Student: Which surface of the target does this minibinder cover?

Tutor: The target is a helix-turn-helix transcriptional regulator from Hyphomicrobiales. The binder covers a largely helical face, where arginines border a nonpolar patch, and reaches the neighbouring strands. All structures and binding changes here are computed, with no confirmation by measurement.

Student: The target sequence is: MVANSPEQHSESAPQRLDLDRLVADAQRASDFLKAISHKPRLIILCLLIEGEKTVVEIERRLRVPQPAVSQQLARLRLMKLVATRRVGKNIYYSLNRPEVRDIVVMLHRAFCKTVDQPDATDDPIGTS

The 63-residue starting binder is: PSEEFRRYMEGYYESLKKDDGYPVTREFIRAVFENYDSIDGIGYSEEEMQELIDFFFDYARRQ

Folding the sequences together gives this model.
Amino acid sequence: MVANSPEQHSESAPQRLDLDRLVADAQRASDFLKAISHKPRLIILCLLIEGEKTVVEIERRLRVPQPAVSQQLARLRLMKLVATRRVGKNIYYSLNRPEVRDIVVMLHRAFCKTVDQPDATDDPIGTS
Amino acid sequence: PSEEFRRYMEGYYESLKKDDGYPVTREFIRAVFENYDSIDGIGYSEEEMQELIDFFFDYARRQ
Repeated sequence: MVANSPEQHSESAPQRLDLDRLVADAQRASDFLKAISHKPRLIILCLLIEGEKTVVEIERRLRVPQPAVSQQLARLRLMKLVATRRVGKNIYYSLNRPEVRDIVVMLHRAFCKTVDQPDATDDPIGTS
Repeated sequence: PSEEFRRYMEGYYESLKKDDGYPVTREFIRAVFENYDSIDGIGYSEEEMQELIDFFFDYARRQ
């Protein structure tokens, strides 16, 4: 009988202790990806790469009725994917976090030609 | 509520169904009407806004 096992509990081993953190991080990443995987929201996010825009400017670019645009912008705002700046009656929307911009830019580059398609997303989001 | 208002609610709710079931919260409704007000310049008072929020929230829950 030997008392040879009273330690070696390096509980800080990153692989074993990281599983719970990995799961939590994956959930946050999944929620973020789910939020941007919606075509109308993704298109709005792409427009905002150019800089902040008012609701009217976004509506004009998308050629979609204001109720649909207003709803998607409200969703993006509450998901904290966009930020707002109020000036008088105008509300300017902009991308909230760098990771949102990075993902949207990467998707734009992967599925569109380089910079020779600045308005390739003028396709309307069919809503009524 | 007028029939005109009811039709507006129906169109609004139809658009929400395209969002794959994200919850319709009071904060969401307020954000939507703030966007409308930024375009139309109606100038809802806080009391009017709260009445709109209560009405839409209750309507959305019953659908």

What does Tyr22→Gln + Gly41→Arg do in the binder's loops? Tyr22 rests against target Arg75 and Met79, its backbone hydrogen-bonding to Arg75, while Gly41 grazes target Lys89.

Tutor: It is predicted to be severely damaging, with no reliable binding pose. Losing the aromatic cover over Arg75 may contribute, but the two substitutions cannot be separated.

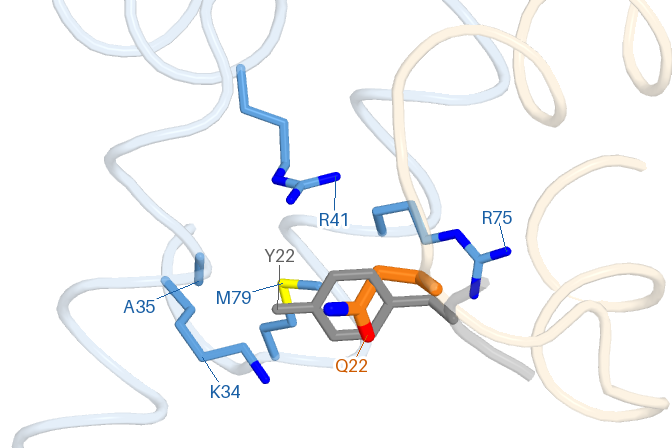
Tyr22→Gln near target Arg75 and Met79, with the old side chain gray, the new one orange and target residues blue. Only one of the repeated predictions is pictured each time, with dashes for its possible hydrogen bonds; only those that persist from model to model count as bonds in the text.

Student: And Ser15→Val + Leu16→Ala + Ser38→Asp? Ser15 brushes target Gln71, Leu16 packs against it, and Ser38 meets target Ile91.

Tutor: Affinity is expected to fall sharply, and no convincing complex emerges. Alanine may leave a gap, or aspartate may sit poorly against nonpolar Ile91.

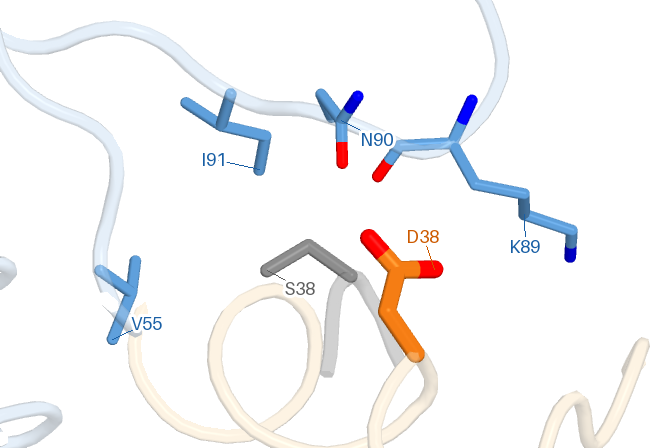
Ser38→Asp, overlaid on the earlier pose, near target Lys89 and Ile91.

Student: What about Asp19→Gly + Pro23→Trp + Glu27→Asp? Asp19 forms salt bridges with target Arg41 and Arg75, Pro23's backbone bonds to that same Arg75, and Glu27 touches target Leu78.

Tutor: Heavy damage is predicted, and the placement is uncertain. Removing a charge and a rigid proline may unsettle the loop facing those arginines.

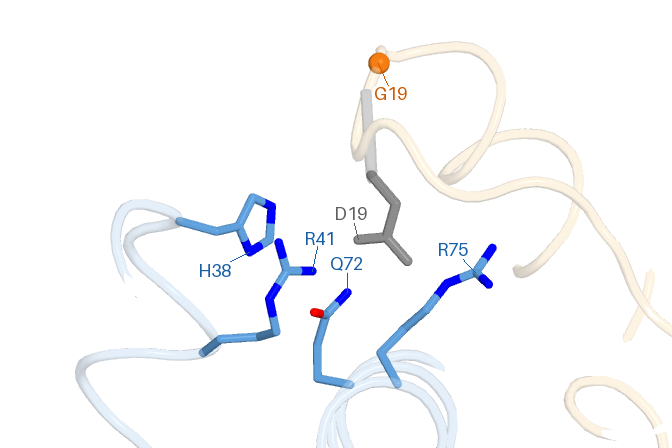
Asp19→Gly, overlaid on the earlier pose, near target Arg41 and Arg75.

Student: How does Leu16→Lys + Pro23→Ile + Asn35→Ala fare? The first two contact target Gln71 and Arg75, respectively. Asn35 nestles among target Val55, Ser70 and Tyr93, hydrogen-bonding to Tyr93 and Ser70's backbone.

Tutor: It is expected to reduce affinity greatly, leaving no trustworthy pose. Alanine cannot make asparagine's side-chain hydrogen bonds, which is one plausible cause.

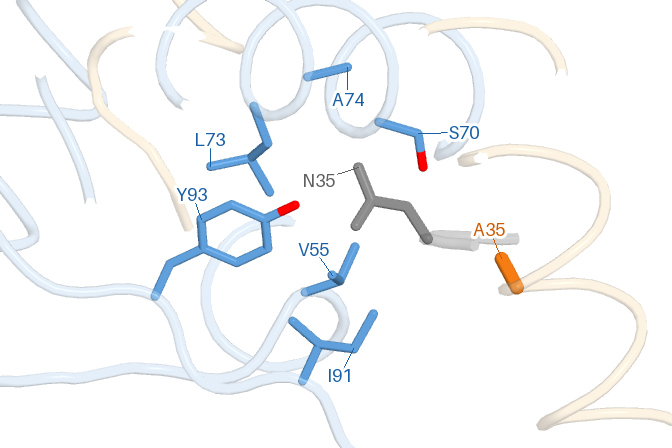
Asn35→Ala, overlaid on the earlier pose, near target Val55, Ser70 and Tyr93.

Student: In the binder's second helix, Val32 touches target Gln71, and Tyr36 lies on target Pro67 and Ser70. What of Val32→Ala + Tyr36→Leu?

Tutor: That is predicted to be damaging. Ala32's backbone bonds to target Ser70, but Leu36 only skims that serine, and binder Pro23 loses its bond to target Arg75. The smaller side chains probably cover this helix less well.

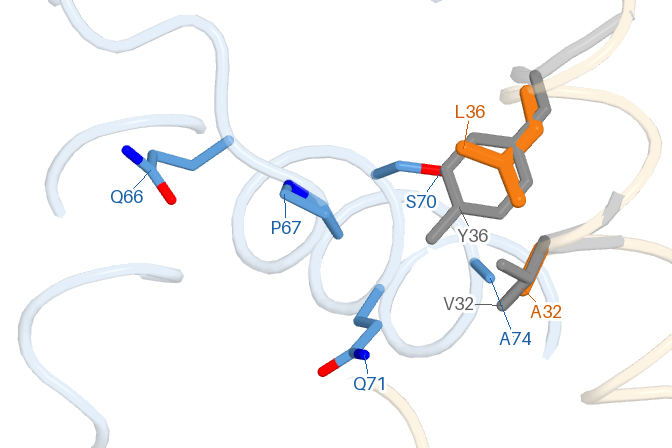
Val32→Ala + Tyr36→Leu near target Pro67, Ser70 and Gln71.

Student: And Leu16→Tyr + Glu34→Phe + Tyr36→Met? Leu16 and Tyr36 cover target Gln71, Pro67 and Ser70, while Glu34 pairs with target Arg77 and Arg86.

Tutor: A large loss of affinity is expected, with no dependable pose. Phenylalanine cannot balance the arginines' positive charge, which may be part of the cost.

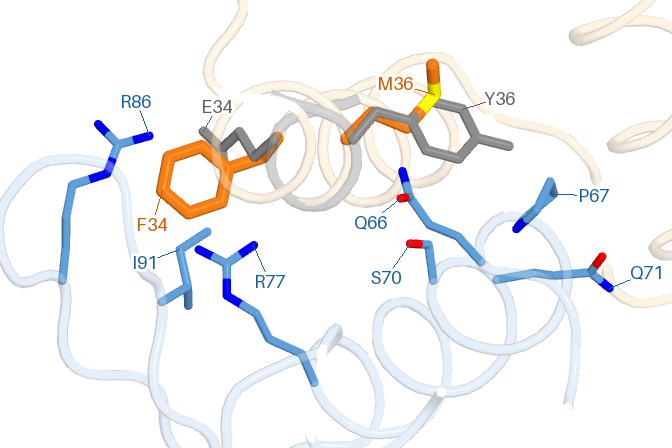
Glu34→Phe + Tyr36→Met near target Pro67, Ser70, Arg77 and Arg86.

Student: What happens with Tyr22→Phe + Ser38→Ala + Ile39→Gly? Tyr22 meets target Arg75 and Met79, Ser38 meets target Ile91, and Ile39 lies against target Val55, Val56 and Gln66.

Tutor: The variant is predicted to be very damaging, and its contacts are unresolved. Glycine removes side-chain packing and may loosen the helix, though the other substitutions could also matter.

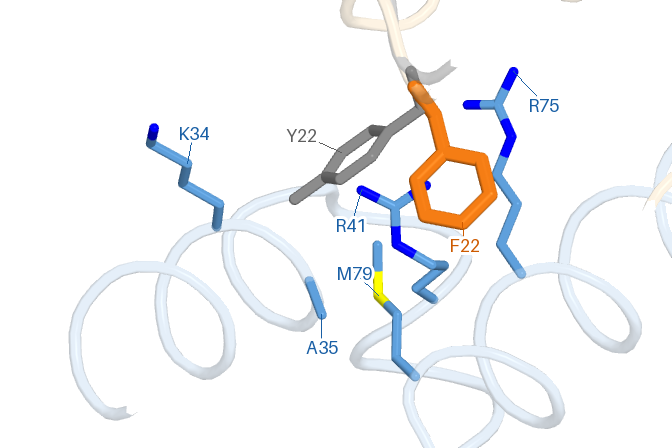
Tyr22→Phe near target Arg41, Arg75 and Met79.

Student: Consider Leu16→Ile + Phe28→Gln + Gly43→Pro. Leu16 touches target Gln71, Phe28 spans target Gln71, Ala74, Arg75 and Leu78, and Gly43 grazes target Lys89.

Tutor: Expected affinity drops steeply, and the binder has no clear placement. Polar glutamine is probably a poor replacement for a ring on that largely nonpolar patch.

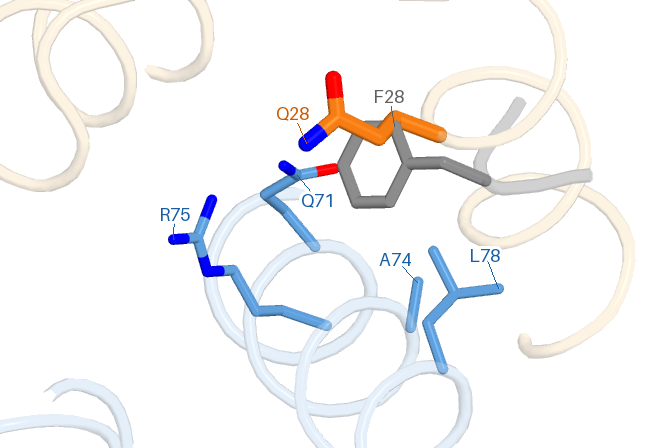
Phe28→Gln near target Gln71, Ala74, Arg75 and Leu78.

Student: What about Glu27→Gln + Ile39→Arg? Glu27 leans on target Leu78, and Ile39 on target Val55, Val56 and Gln66.

Tutor: This is predicted to be tolerated, with little change, so the starting design remains the incumbent. Gln27 still touches Leu78, Arg39 forms a salt bridge with target Glu59, and binder Ser38 gains bonds to the target backbone. These polar contacts may offset the lost packing.

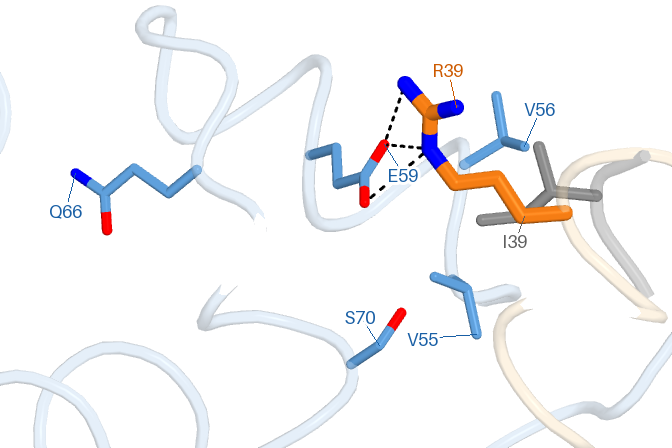
Ile39→Arg near target Val55, Val56 and Glu59.

Student: And Val24→Pro + Phe28→Trp + Ile39→Phe? Val24 brushes target Arg75, Phe28 covers the patch around target Ala74, and Ile39 meets the target's two valines.

Tutor: Severe damage is predicted, without a credible pose. The larger rings may not fit, or proline may distort the loop.

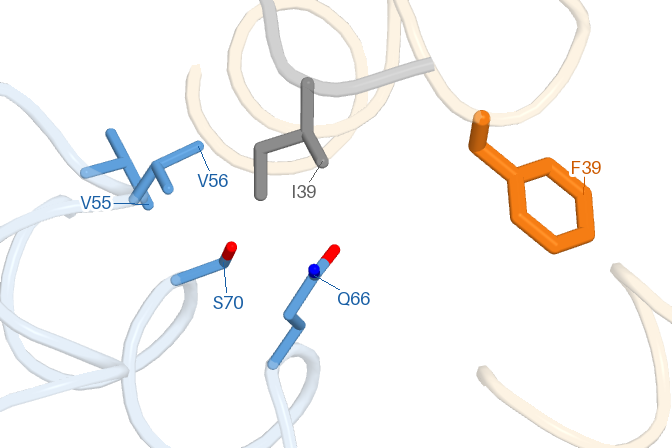
Ile39→Phe, overlaid on the earlier pose, near target Val55, Val56 and Gln66.

Student: In the binder's first helix, Tyr8 has no consistent target contact and Tyr12 rests on target Gln71. What does Tyr8→Phe + Tyr12→Leu do?

Tutor: It is expected to enhance affinity greatly, and this variant becomes the incumbent. Phe8 packs against target Gln66, Pro67 and Ser70, Leu12 lightly touches target Pro67 and Gln71, and binder Val32 gains contact with target Ser70. Shedding a hydroxyl and a neighbouring bulky ring may together let Phe8 settle onto the surface.

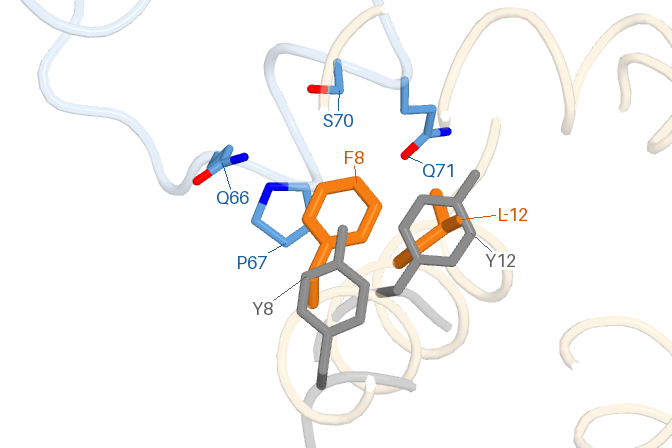
Tyr8→Phe + Tyr12→Leu near target Gln66, Pro67, Ser70 and Gln71, with the old binder overlaid on the new pose.

Student: On that incumbent, what about Ser15→Asn + Phe28→Gln? Ser15 now hydrogen-bonds to target Gln71, and Phe28 still covers the patch around target Ala74.

Tutor: The pair is predicted to be highly damaging, with no reliable pose. Both variants containing Gln28 fare badly, suggesting the ring matters, although neither isolates it.

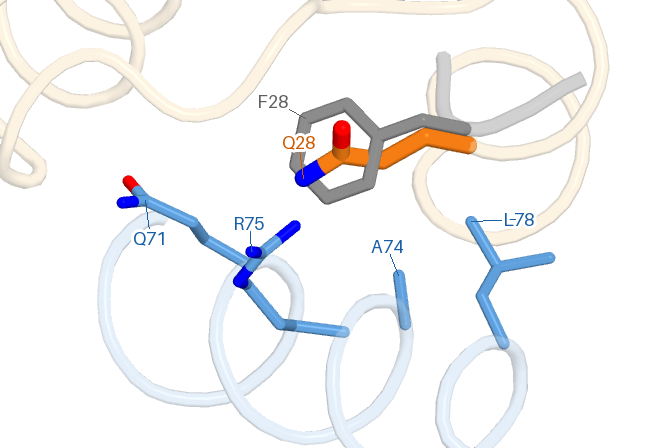
Phe28→Gln beside target Ala74, Arg75 and Leu78.

Student: And Phe8→Leu + Phe28→His + Ile39→Gly? These residues pack around target Pro67, Ala74 and Val55, respectively.

Tutor: Affinity is expected to be much reduced. Leu8 retains only Pro67, His28 stays on its patch and hydrogen-bonds to target Gln71, and Gly39 makes a backbone bond with target Lys89. The new bonds apparently cannot repay the lost nonpolar contact.

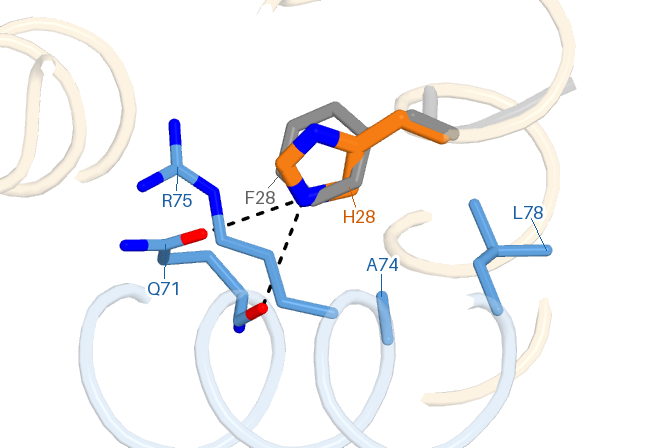
Phe28→His near target Gln71, Ala74, Arg75 and Leu78.

Student: How about Leu16→Asn + Val32→Leu? Leu16 touches target Gln71, and Val32 sits on target Ser70 and Ala74.

Tutor: It is predicted to be strongly damaging. Asn16 bonds to target Arg75, and Leu32 meets target Ser70 and Gln71. Meanwhile binder Phe8 loses target Gln66 and Ser70, and binder Ser15 loses its bond to Gln71, suggesting that the first helix is displaced.

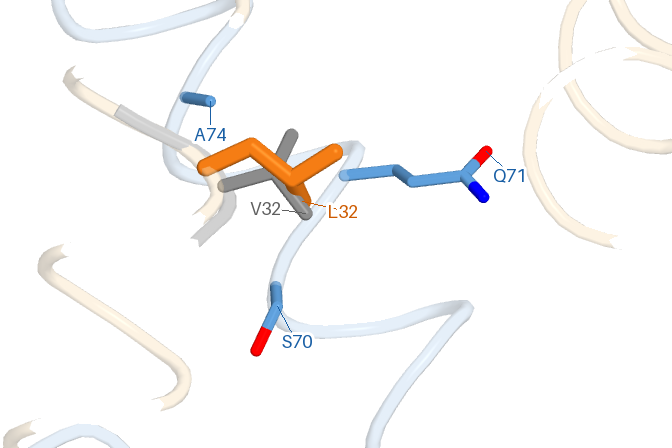
Val32→Leu near target Ser70, Gln71 and Ala74.

Student: What of Phe28→Trp + Ala31→Gly? Both residues contact target Ala74, with Phe28 covering the surrounding patch too.

Tutor: A steep reduction in affinity is expected, and no pose is convincing. Tryptophan may crowd the patch, while glycine may weaken the helix.

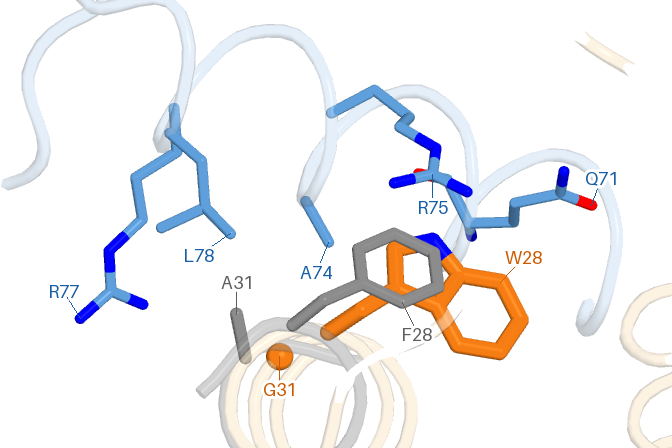
Phe28→Trp + Ala31→Gly, overlaid on the earlier pose, near target Ala74 and Leu78.

Student: And Ser15→Asn + Ser38→Ala + Gly41→Gln? Ser15 bonds to target Gln71, Ser38 touches target Ile91, and Gly41 grazes target Lys89.

Tutor: This is predicted to be advantageous, and all three pass into the new incumbent. Asn15 and Ala38 preserve those contacts, while Gln41 packs against target Lys89 and hydrogen-bonds with both it and target Asn90. That added grip on the target's loop and strand plausibly explains the gain, though no substitution is isolated.

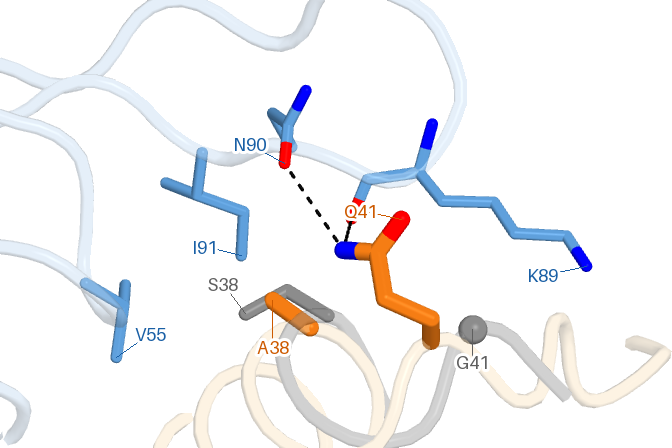
Ser38→Ala + Gly41→Gln near target Lys89, Asn90 and Ile91.

Student: What does Asp20→Tyr + Glu34→Trp do? Asp20 forms a salt bridge with target Arg75, and Glu34 with target Arg77 and Arg86.

Tutor: Major damage is predicted, with the placement unresolved. The likely cost is replacing the arginines' acidic partners with bulky neutral rings.

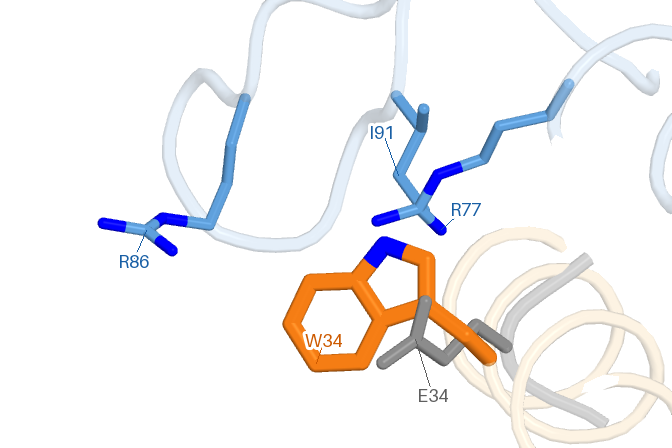
Glu34→Trp near target Arg77 and Arg86.

Student: And Leu16→Val + Asn35→Tyr? Leu16 rests on target Gln71, and Asn35 bonds to target Ser70 and Tyr93.

Tutor: That is expected to reduce affinity sharply, and no dependable complex appears. Tyrosine is probably too large to reproduce asparagine's bonds, though valine may also contribute.

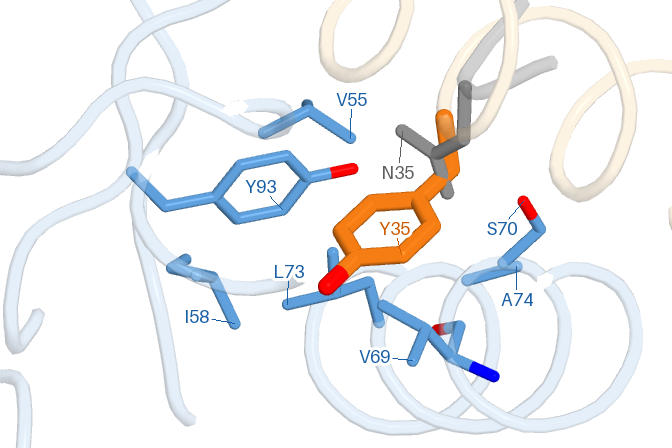
Asn35→Tyr, overlaid on the earlier pose, near target Val55, Ser70 and Tyr93.

Student: Which design is best overall?

Tutor: The incumbent carrying Tyr8→Phe + Tyr12→Leu + Ser15→Asn + Ser38→Ala + Gly41→Gln, which is predicted to bind far better than the start.

Its sequence is: PSEEFRRFMEGLYENLKKDDGYPVTREFIRAVFENYDAIDQIGYSEEEMQELIDFFFDYARRQ

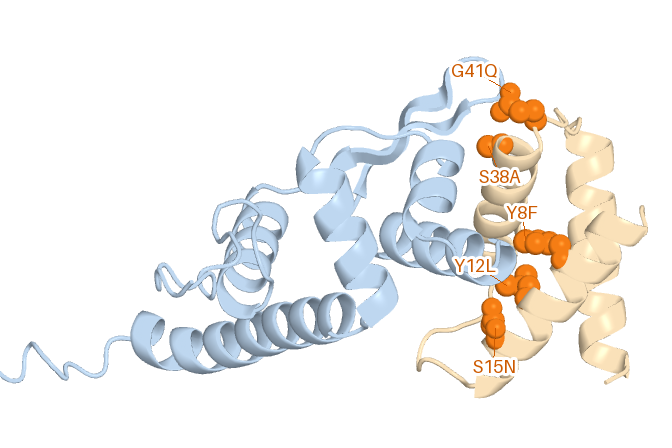
The final complex, with the target pale blue, the binder pale orange and side chains that differ from the start as orange spheres.

Student: So what does this target want from a binder?

Tutor: The predictions favor nonpolar cover along the target helix from Gln66 to Leu78, supplied by binder Phe8 and Phe28 with support from Leu12, Leu16, Ala31 and Val32. Binder Tyr22 extends that cover to target Met79.

Around this, they favor matched polar partners: acids at binder positions 20 and 34 for the target's arginines, Asn35 for target Ser70 and Tyr93, a hydrogen-bonding residue at 15 for target Gln71, and Gln41 for target Lys89 and Asn90. Binder position 39 appears to accept either isoleucine's packing or arginine's salt bridge.

Because the substitutions come in groups, individual preferences remain inferences. Still, the predictions disfavor variants that swap those acids for rings, replace Phe28 or Asn35, or put glycine into the binder's second helix.